The target is a thioesterase domain-containing protein from Myxococcia.

Target sequence: MDFMGIRVEAYDPDRSIVAIDVDERLFQPTGIVNGGIYVLLAETAASIAANLYLDPRTHVGFGMEINANHLRPASSGTLFAIATPIHRGRTTHVYNIDVVDDEDRKICISRCTIAIREIDNKQAKSK

Starting binder sequence: HNEDEEEYLLAVVIFLMSDEGLRAFLEVFFGEKIDEESIDELVEIKENFVERLEENDDEDEDFFQEAYEKFMNALRKALQ

Modelled complex:
């Protein structure tokens, strides 16, 4: 998405990757990246993984909770959020996300919980 | 894969984020253009959709699309 700059680098539900290039729109006045972007990238990657795993005609996933530990500031280059599954239950997925820079340094680590709901498919069956 | 599928996937994923995730998206990309009251209202639209989804209210056709369009309309109004 051009106005957001977020792109999907890997469409693998077992290792989804989203990226964004660091530009001046992401910065706090102090010259460091707004920490909210790490949370956003992490949850985006986790939700992509869930959505690729689920059948969107029968299931929907929505974000319940995310936590994050900020390890290192970023100021340039590209950020990558890499999501891998920890747990995929019927009503809950849990993902680990590492946010790394171009040099594979850990910028943020995160765990995200996605709630899974079954959708009634009324179009598939008539009464 | 193709750019239309990616754009749709990102839109769905971002709308259905946790409150923290959606608030971060709005603050990072629109925080200079919209105030916190508008951000609160946008997050509330998503919360209302999730509540209805969890309660299994009438979820037939277009339920998600209607909620997404309501969110996008509110965002456009906040940006004017």
């Amino acid at each position: 998405m051009d106005f957001m700059g977020i792109r999907v680098e890997a469409y693998d539900p077992d290792r989804s990757i989203v990226a964004i290039d660091v530009d001046e729109r992401l910065f706090q006045p102090t010259g460091i990246v707004n920490g909210g972007i790490y949370v956003l990238l992490a949850e985006t990657a986790a939700s992509i993984a869930a959505n690729l795993y689920l059948d969107p005609r029968t299931h929907v996933g929505f974000g319940m909770e995310i936590n994050a530990n900020h390890l290192r500031p970023a100021s340039s280059g590209t950020l990558f959020a890499i999501a891998t599954p920890i747990h995929r239950g019927r009503t809950t997925h849990v993902y680990n996300i590492d946010v790394v820079d171009d040099e594979d340094r850990k910028i943020c680590i995160s765990r995200c919980t996605i709630a899974i709901r079954e959708i009634d498919n009324k179009q598939a069956k008539s009464k | 894969h193709n750019e239309d599928e990616e754009e749709y996937l990102l839109a769905v994923v971002i709308f259905l984020m946790s409150d923290e995730g959606l608030r971060a998206f709005l603050e990072v990309f629109f925080g200079e253009k919209i105030d916190e009251e508008s951000i609160d209202e946008l997050v509330e639209i998503k919360e209302n959709f999730v509540e209805r989804l969890e309660e299994n209210d009438d979820e037939d056709e277009d339920f998600f699309q209607e909620a997404y369009e309501k969110f996008m309309n509110a965002l456009r109004k906040a940006l004017q």

All structures and binding outcomes described here are computed predictions, not measurements.

The variant E20F/F25L, in binder helix 2, is a far poorer predicted binder than the starting design. Originally, E20 lies against target I66 and F25 against target M4 and L40; the variant cannot be placed reliably. Losing an aromatic ring from that hydrophobic patch may matter, but neither change is tested alone.

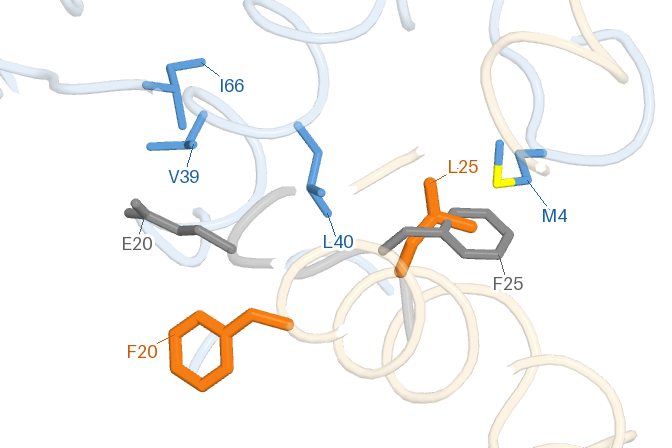
E20F/F25L near target M4, V39, L40 and I66, with old side chains gray, new ones orange and target residues blue. These views use one predicted model apiece and draw its polar contacts as dashes; the text goes by what most predictions agree on, which may be fewer bonds.

E6Y/L9F, in helix 1, comes out behind the starting design in the prediction. E6 hydrogen-bonds to target Y11 and the V8 backbone, whereas tyrosine finds no lasting partner. Position 9 trades target I48 and N51 for M1 and F3, which may not make up for the lost contacts.

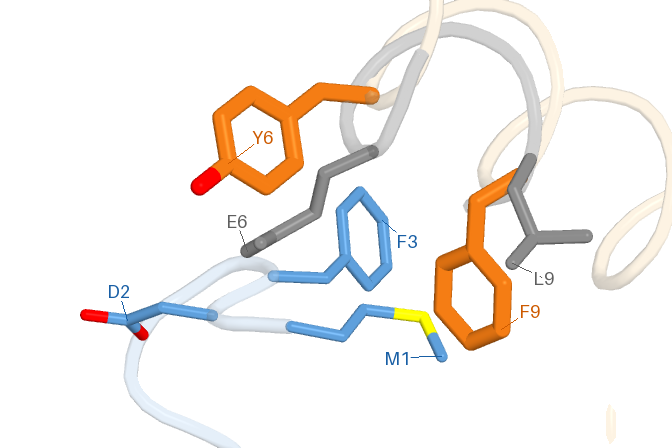
E6Y/L9F near target M1, D2 and F3, with the old binder overlaid on the new pose.

With L9S/D60W, the design falls far behind in the prediction. Serine gives up the leucine's packing against target I48 and N51, while W60, in a binder loop, gains contact with target I119. The binder shifts and its E6 loses its hydrogen bonds, suggesting that helix 1 is less well anchored.

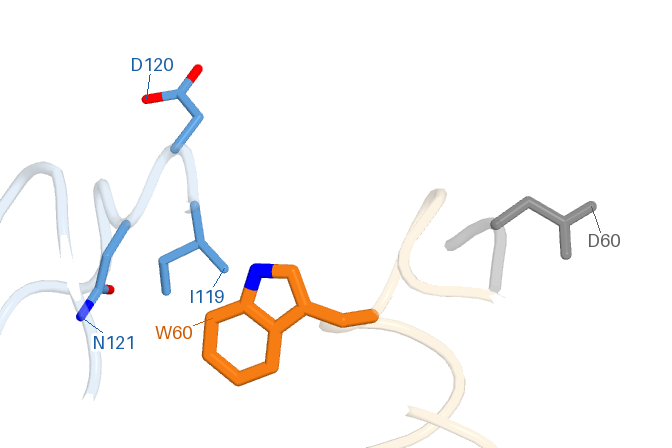
D60W near target I119, D120 and N121, with the old binder overlaid on the new pose.

E59V, in the loop after helix 3, is a better predicted binder and becomes the running best. Glutamate has no stable contact here, but valine rests against target I119, plausibly a favorable pairing of nonpolar side chains. Elsewhere, binder E7 gains target M1 and F3, and binder L16 reaches target V60, although binder F25 leaves target M4.

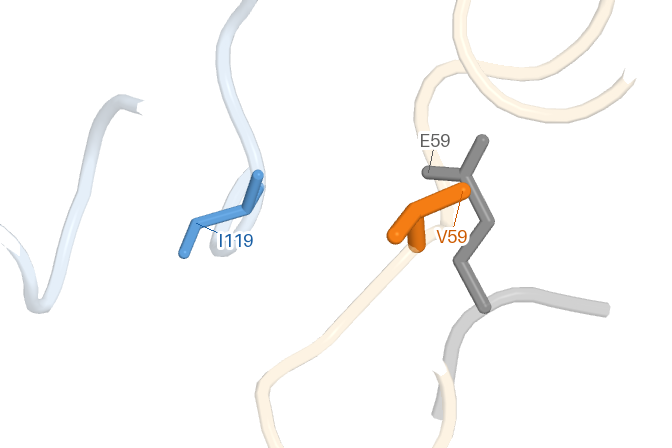
E59V beside target I119.

Added to the E59V design, A11L/S18T gives a much poorer predicted binder. In helix 1, A11 touches target F3, which leucine does not. In the following loop, T18 keeps the serine's hydrogen bonds to target E43 and extends its packing from target G63 to E43, M64 and E65. The binder moves, its E5 replacing its E6 against target V8.

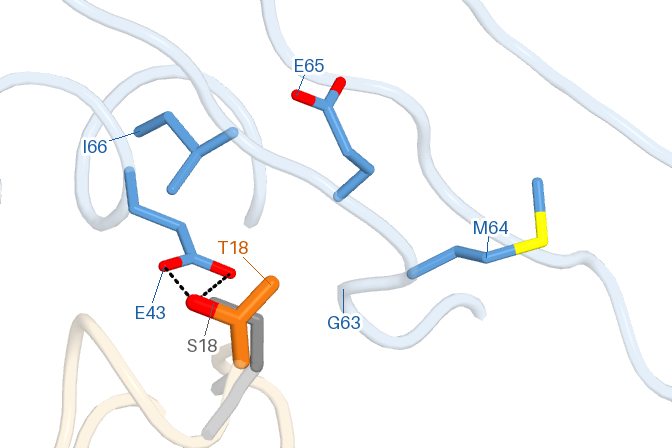
S18T among target E43, G63, M64, E65 and I66.

S18T alone comes out behind the running best in the prediction. The hydrogen bonds to target E43 again survive, but binder L16, A24 and V28 lose target V60, V39 and G36, respectively. The extra methyl group may crowd a site that suits serine. The larger setback of A11L/S18T suggests that A11L adds a cost in that pairing.

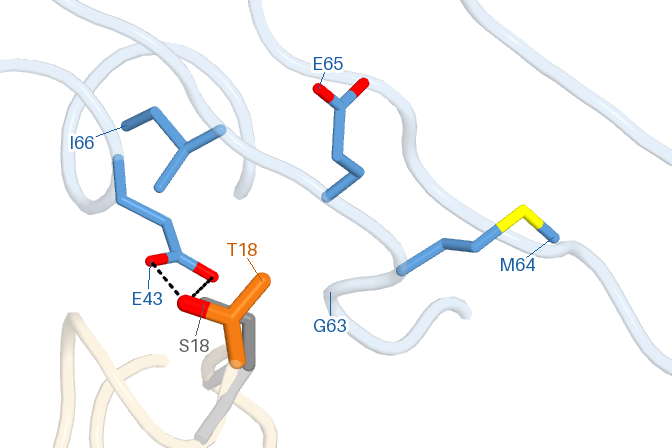
S18T as a single change, near target E43, G63, M64, E65 and I66.

M17S, in the same loop, makes a poorer predicted binder. Methionine spans target L40, E43 and T44, whereas serine reaches only E43, and the salt bridge between binder E54 and target R117 also disappears. A long nonpolar side chain probably fills this surface better than a short polar one.

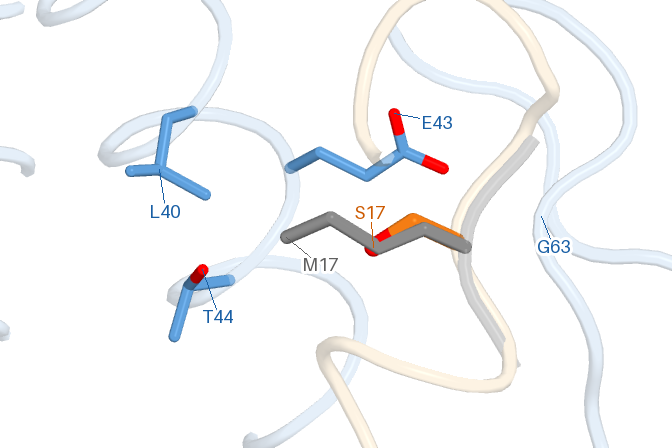
M17S near target L40, E43, T44 and G63.

L9A/V13S leaves the design far behind in the prediction. In the running best, these helix 1 residues cover a target helix, L9 at I48 and V13 at T44 and S47. No dependable binding arrangement emerges for the variant, perhaps because too much hydrophobic surface is removed at once.

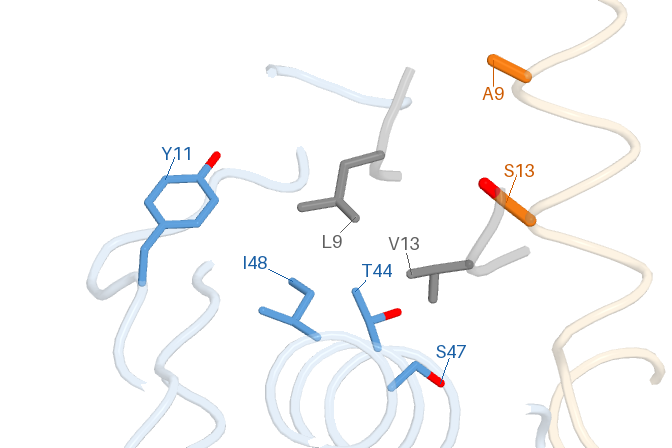
L9A/V13S near target Y11, T44, S47 and I48.

V13A/D58E is a poorer predicted binder than the running best. Alanine retains target T44 but loses S47. Loop position 58, previously without a steady partner, now brings its negative charge close to target D120. Reduced packing and charge repulsion could each contribute.

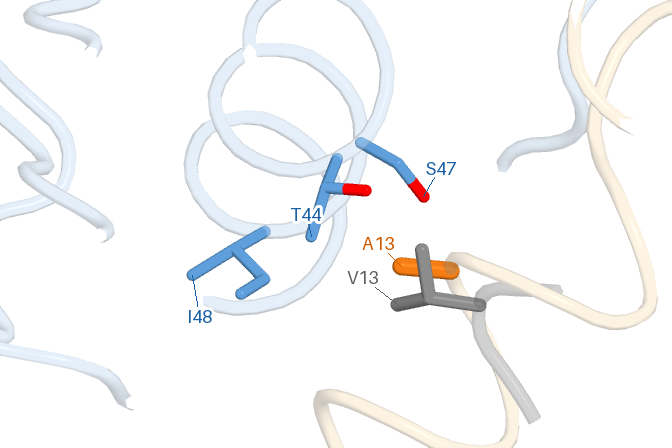
V13A facing target T44, S47 and I48.

F29H, in helix 2, comes out far behind in the prediction. F29 sits in a hydrophobic pocket formed by target M4, I20, L26, I37 and L40, and with histidine the binder's placement becomes uncertain. The smaller, more polar ring is probably ill suited to these nonpolar surroundings.

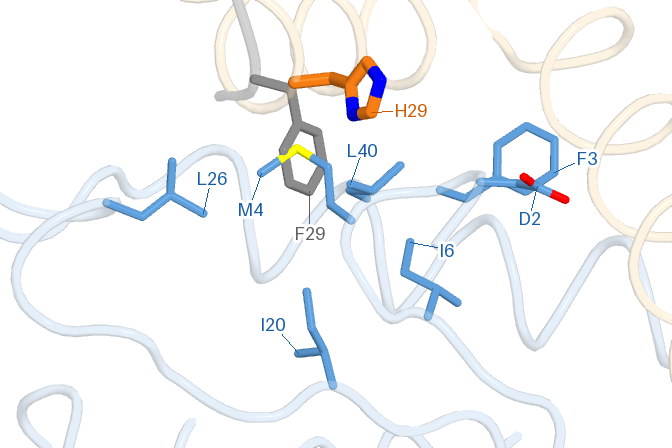
F29H among target F3, M4, I6, I20, L26 and L40.

A24M/D58N yields a poorer predicted binder. In helix 2, A24 fits against target G36 and V39, but methionine keeps only G36; N58 merely grazes target K125. Binder E20 and V28 also lose contacts, so the longer side chain may be nudging helix 2 away, though the two changes are not separated.

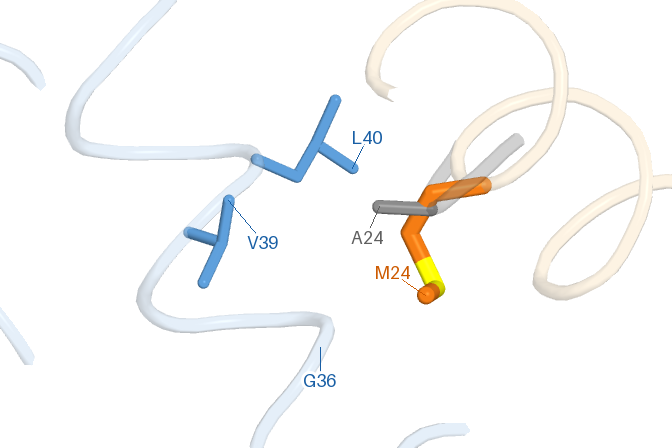
A24M near target G36, V39 and L40.

F30Y, also in helix 2, falls behind in the prediction. The ring exchanges target M4 for M1, while binder E7 loses its packing and hydrogen bond with that same M1. The added hydroxyl may disturb the fit around the target's N-terminus.

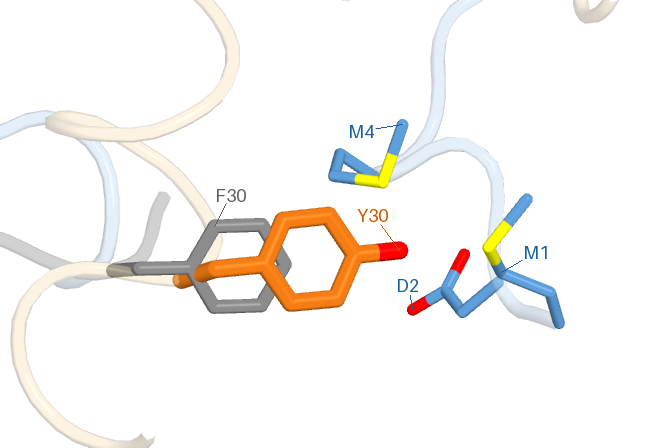
F30Y near target M1, D2 and M4.

With E54N/V59S, the design is a poorer predicted binder. E54, in helix 3, lies against target F62 and forms a salt bridge with target R117; asparagine offers only a hydrogen bond to R117. S59 gives up target I119 and gains a backbone hydrogen bond to target D120. The new bonds apparently do not offset the lost charge pairing and packing.

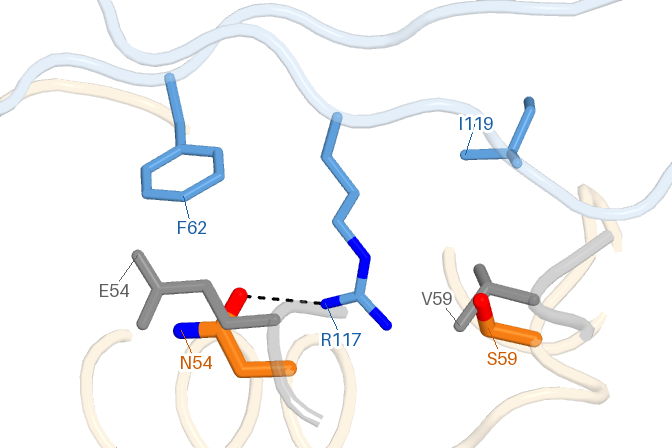
E54N/V59S near target F62, R117 and I119.

E7R/F29M ends up far behind in the prediction. Arginine loses the glutamate's contacts with target M1 and F3. Methionine meets only target D2 and M4, giving up most of the pocket that held F29, and the binder shifts. Together with F29H, this suggests that the pocket prefers phenylalanine, although E7R may share the blame.

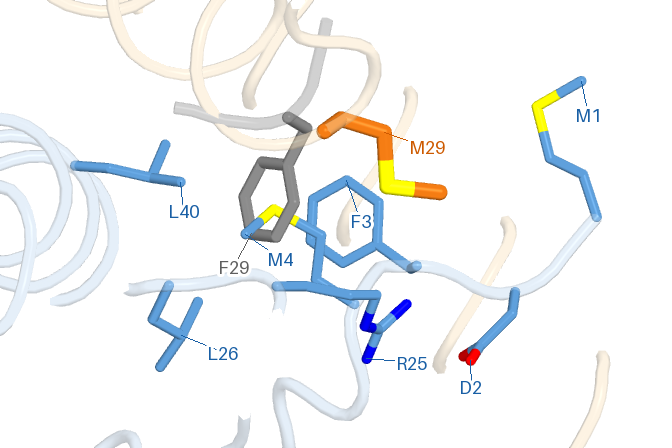
F29M near target D2, M4, R25, L26 and L40.

L16I/L53Q, in helices 1 and 3, is a far poorer predicted binder. Both leucines cover target V60 and F62; L16 also forms a backbone hydrogen bond with target G63, and L53 touches target R117. The variant has no convincing docked position. Branching near the backbone at 16, polarity at 53, or both may spoil the fit along this target strand.

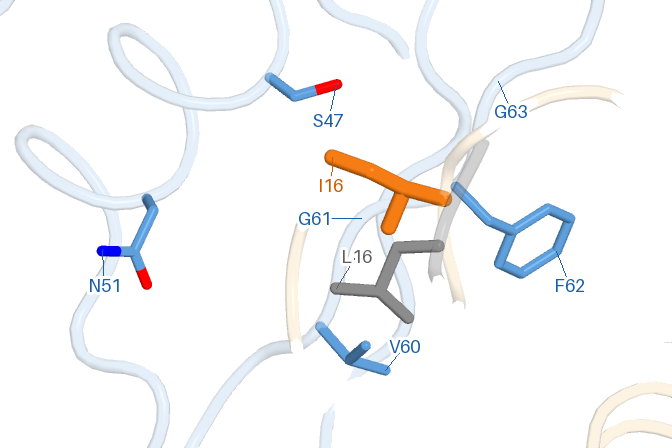
L16I near target S47, N51, V60, G61, F62 and G63.

H1S/A11F, at the N-terminus and in helix 1, comes out ahead in the prediction and becomes the running best. H1 touches target Y11 and A11 touches target F3, yet neither replacement keeps a stable contact. The binder shifts, and its E5 takes over from its E6 in hydrogen-bonding to target V8 and Y11. A similar handover accompanies A11L/S18T, so the contacts do not explain the gain, and neither change can be credited alone.

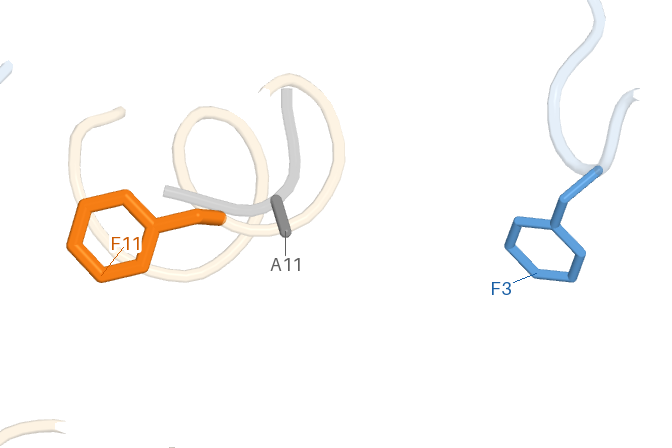
A11F near target F3.

The best design overall carries H1S/A11F/E59V and is a far better predicted binder than the start, with a confidently modelled interface.

Final binder sequence: SNEDEEEYLLFVVIFLMSDEGLRAFLEVFFGEKIDEESIDELVEIKENFVERLEENDDVDEDFFQEAYEKFMNALRKALQ

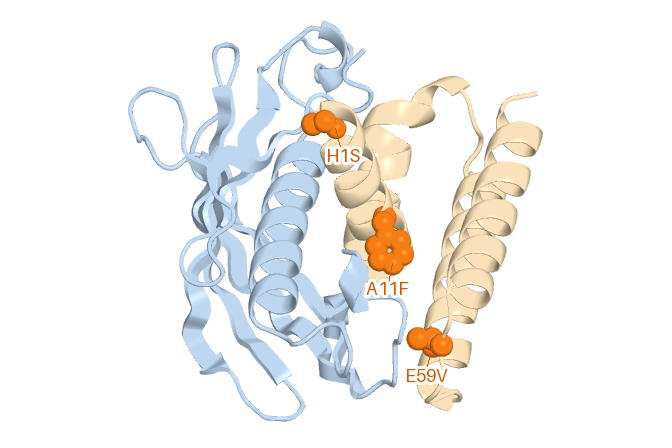
The whole final complex, with the target pale blue, the binder pale orange and the side chains changed by H1S/A11F/E59V as orange spheres.

For this target, the predictions favor broad hydrophobic packing around a small polar anchor. Single changes give the clearest guidance on the binder: phenylalanine at 29 for the pocket around target M4, L26 and L40; phenylalanine over tyrosine at 30; a long nonpolar residue at 17 against target L40; and serine at 18, hydrogen-bonded to target E43. Valine is favored over glutamate at 59, where it first meets target I119 and, in the final pose, D120 and N121.

Paired changes point more tentatively to nonpolar residues at binder positions 9 and 13, leucines at 16 and 53, alanine at 24, phenylalanine at 25, glutamate at 54 near target R117, and a helix 1 glutamate that can reach target V8 and Y11. S1 and F11 are favored as a pair, for reasons that remain unclear. The predictions argue against shrinking the hydrophobic contact residues or making them polar, against adding bulk at 18 or possibly 24, and perhaps against extending a negative charge toward target D120.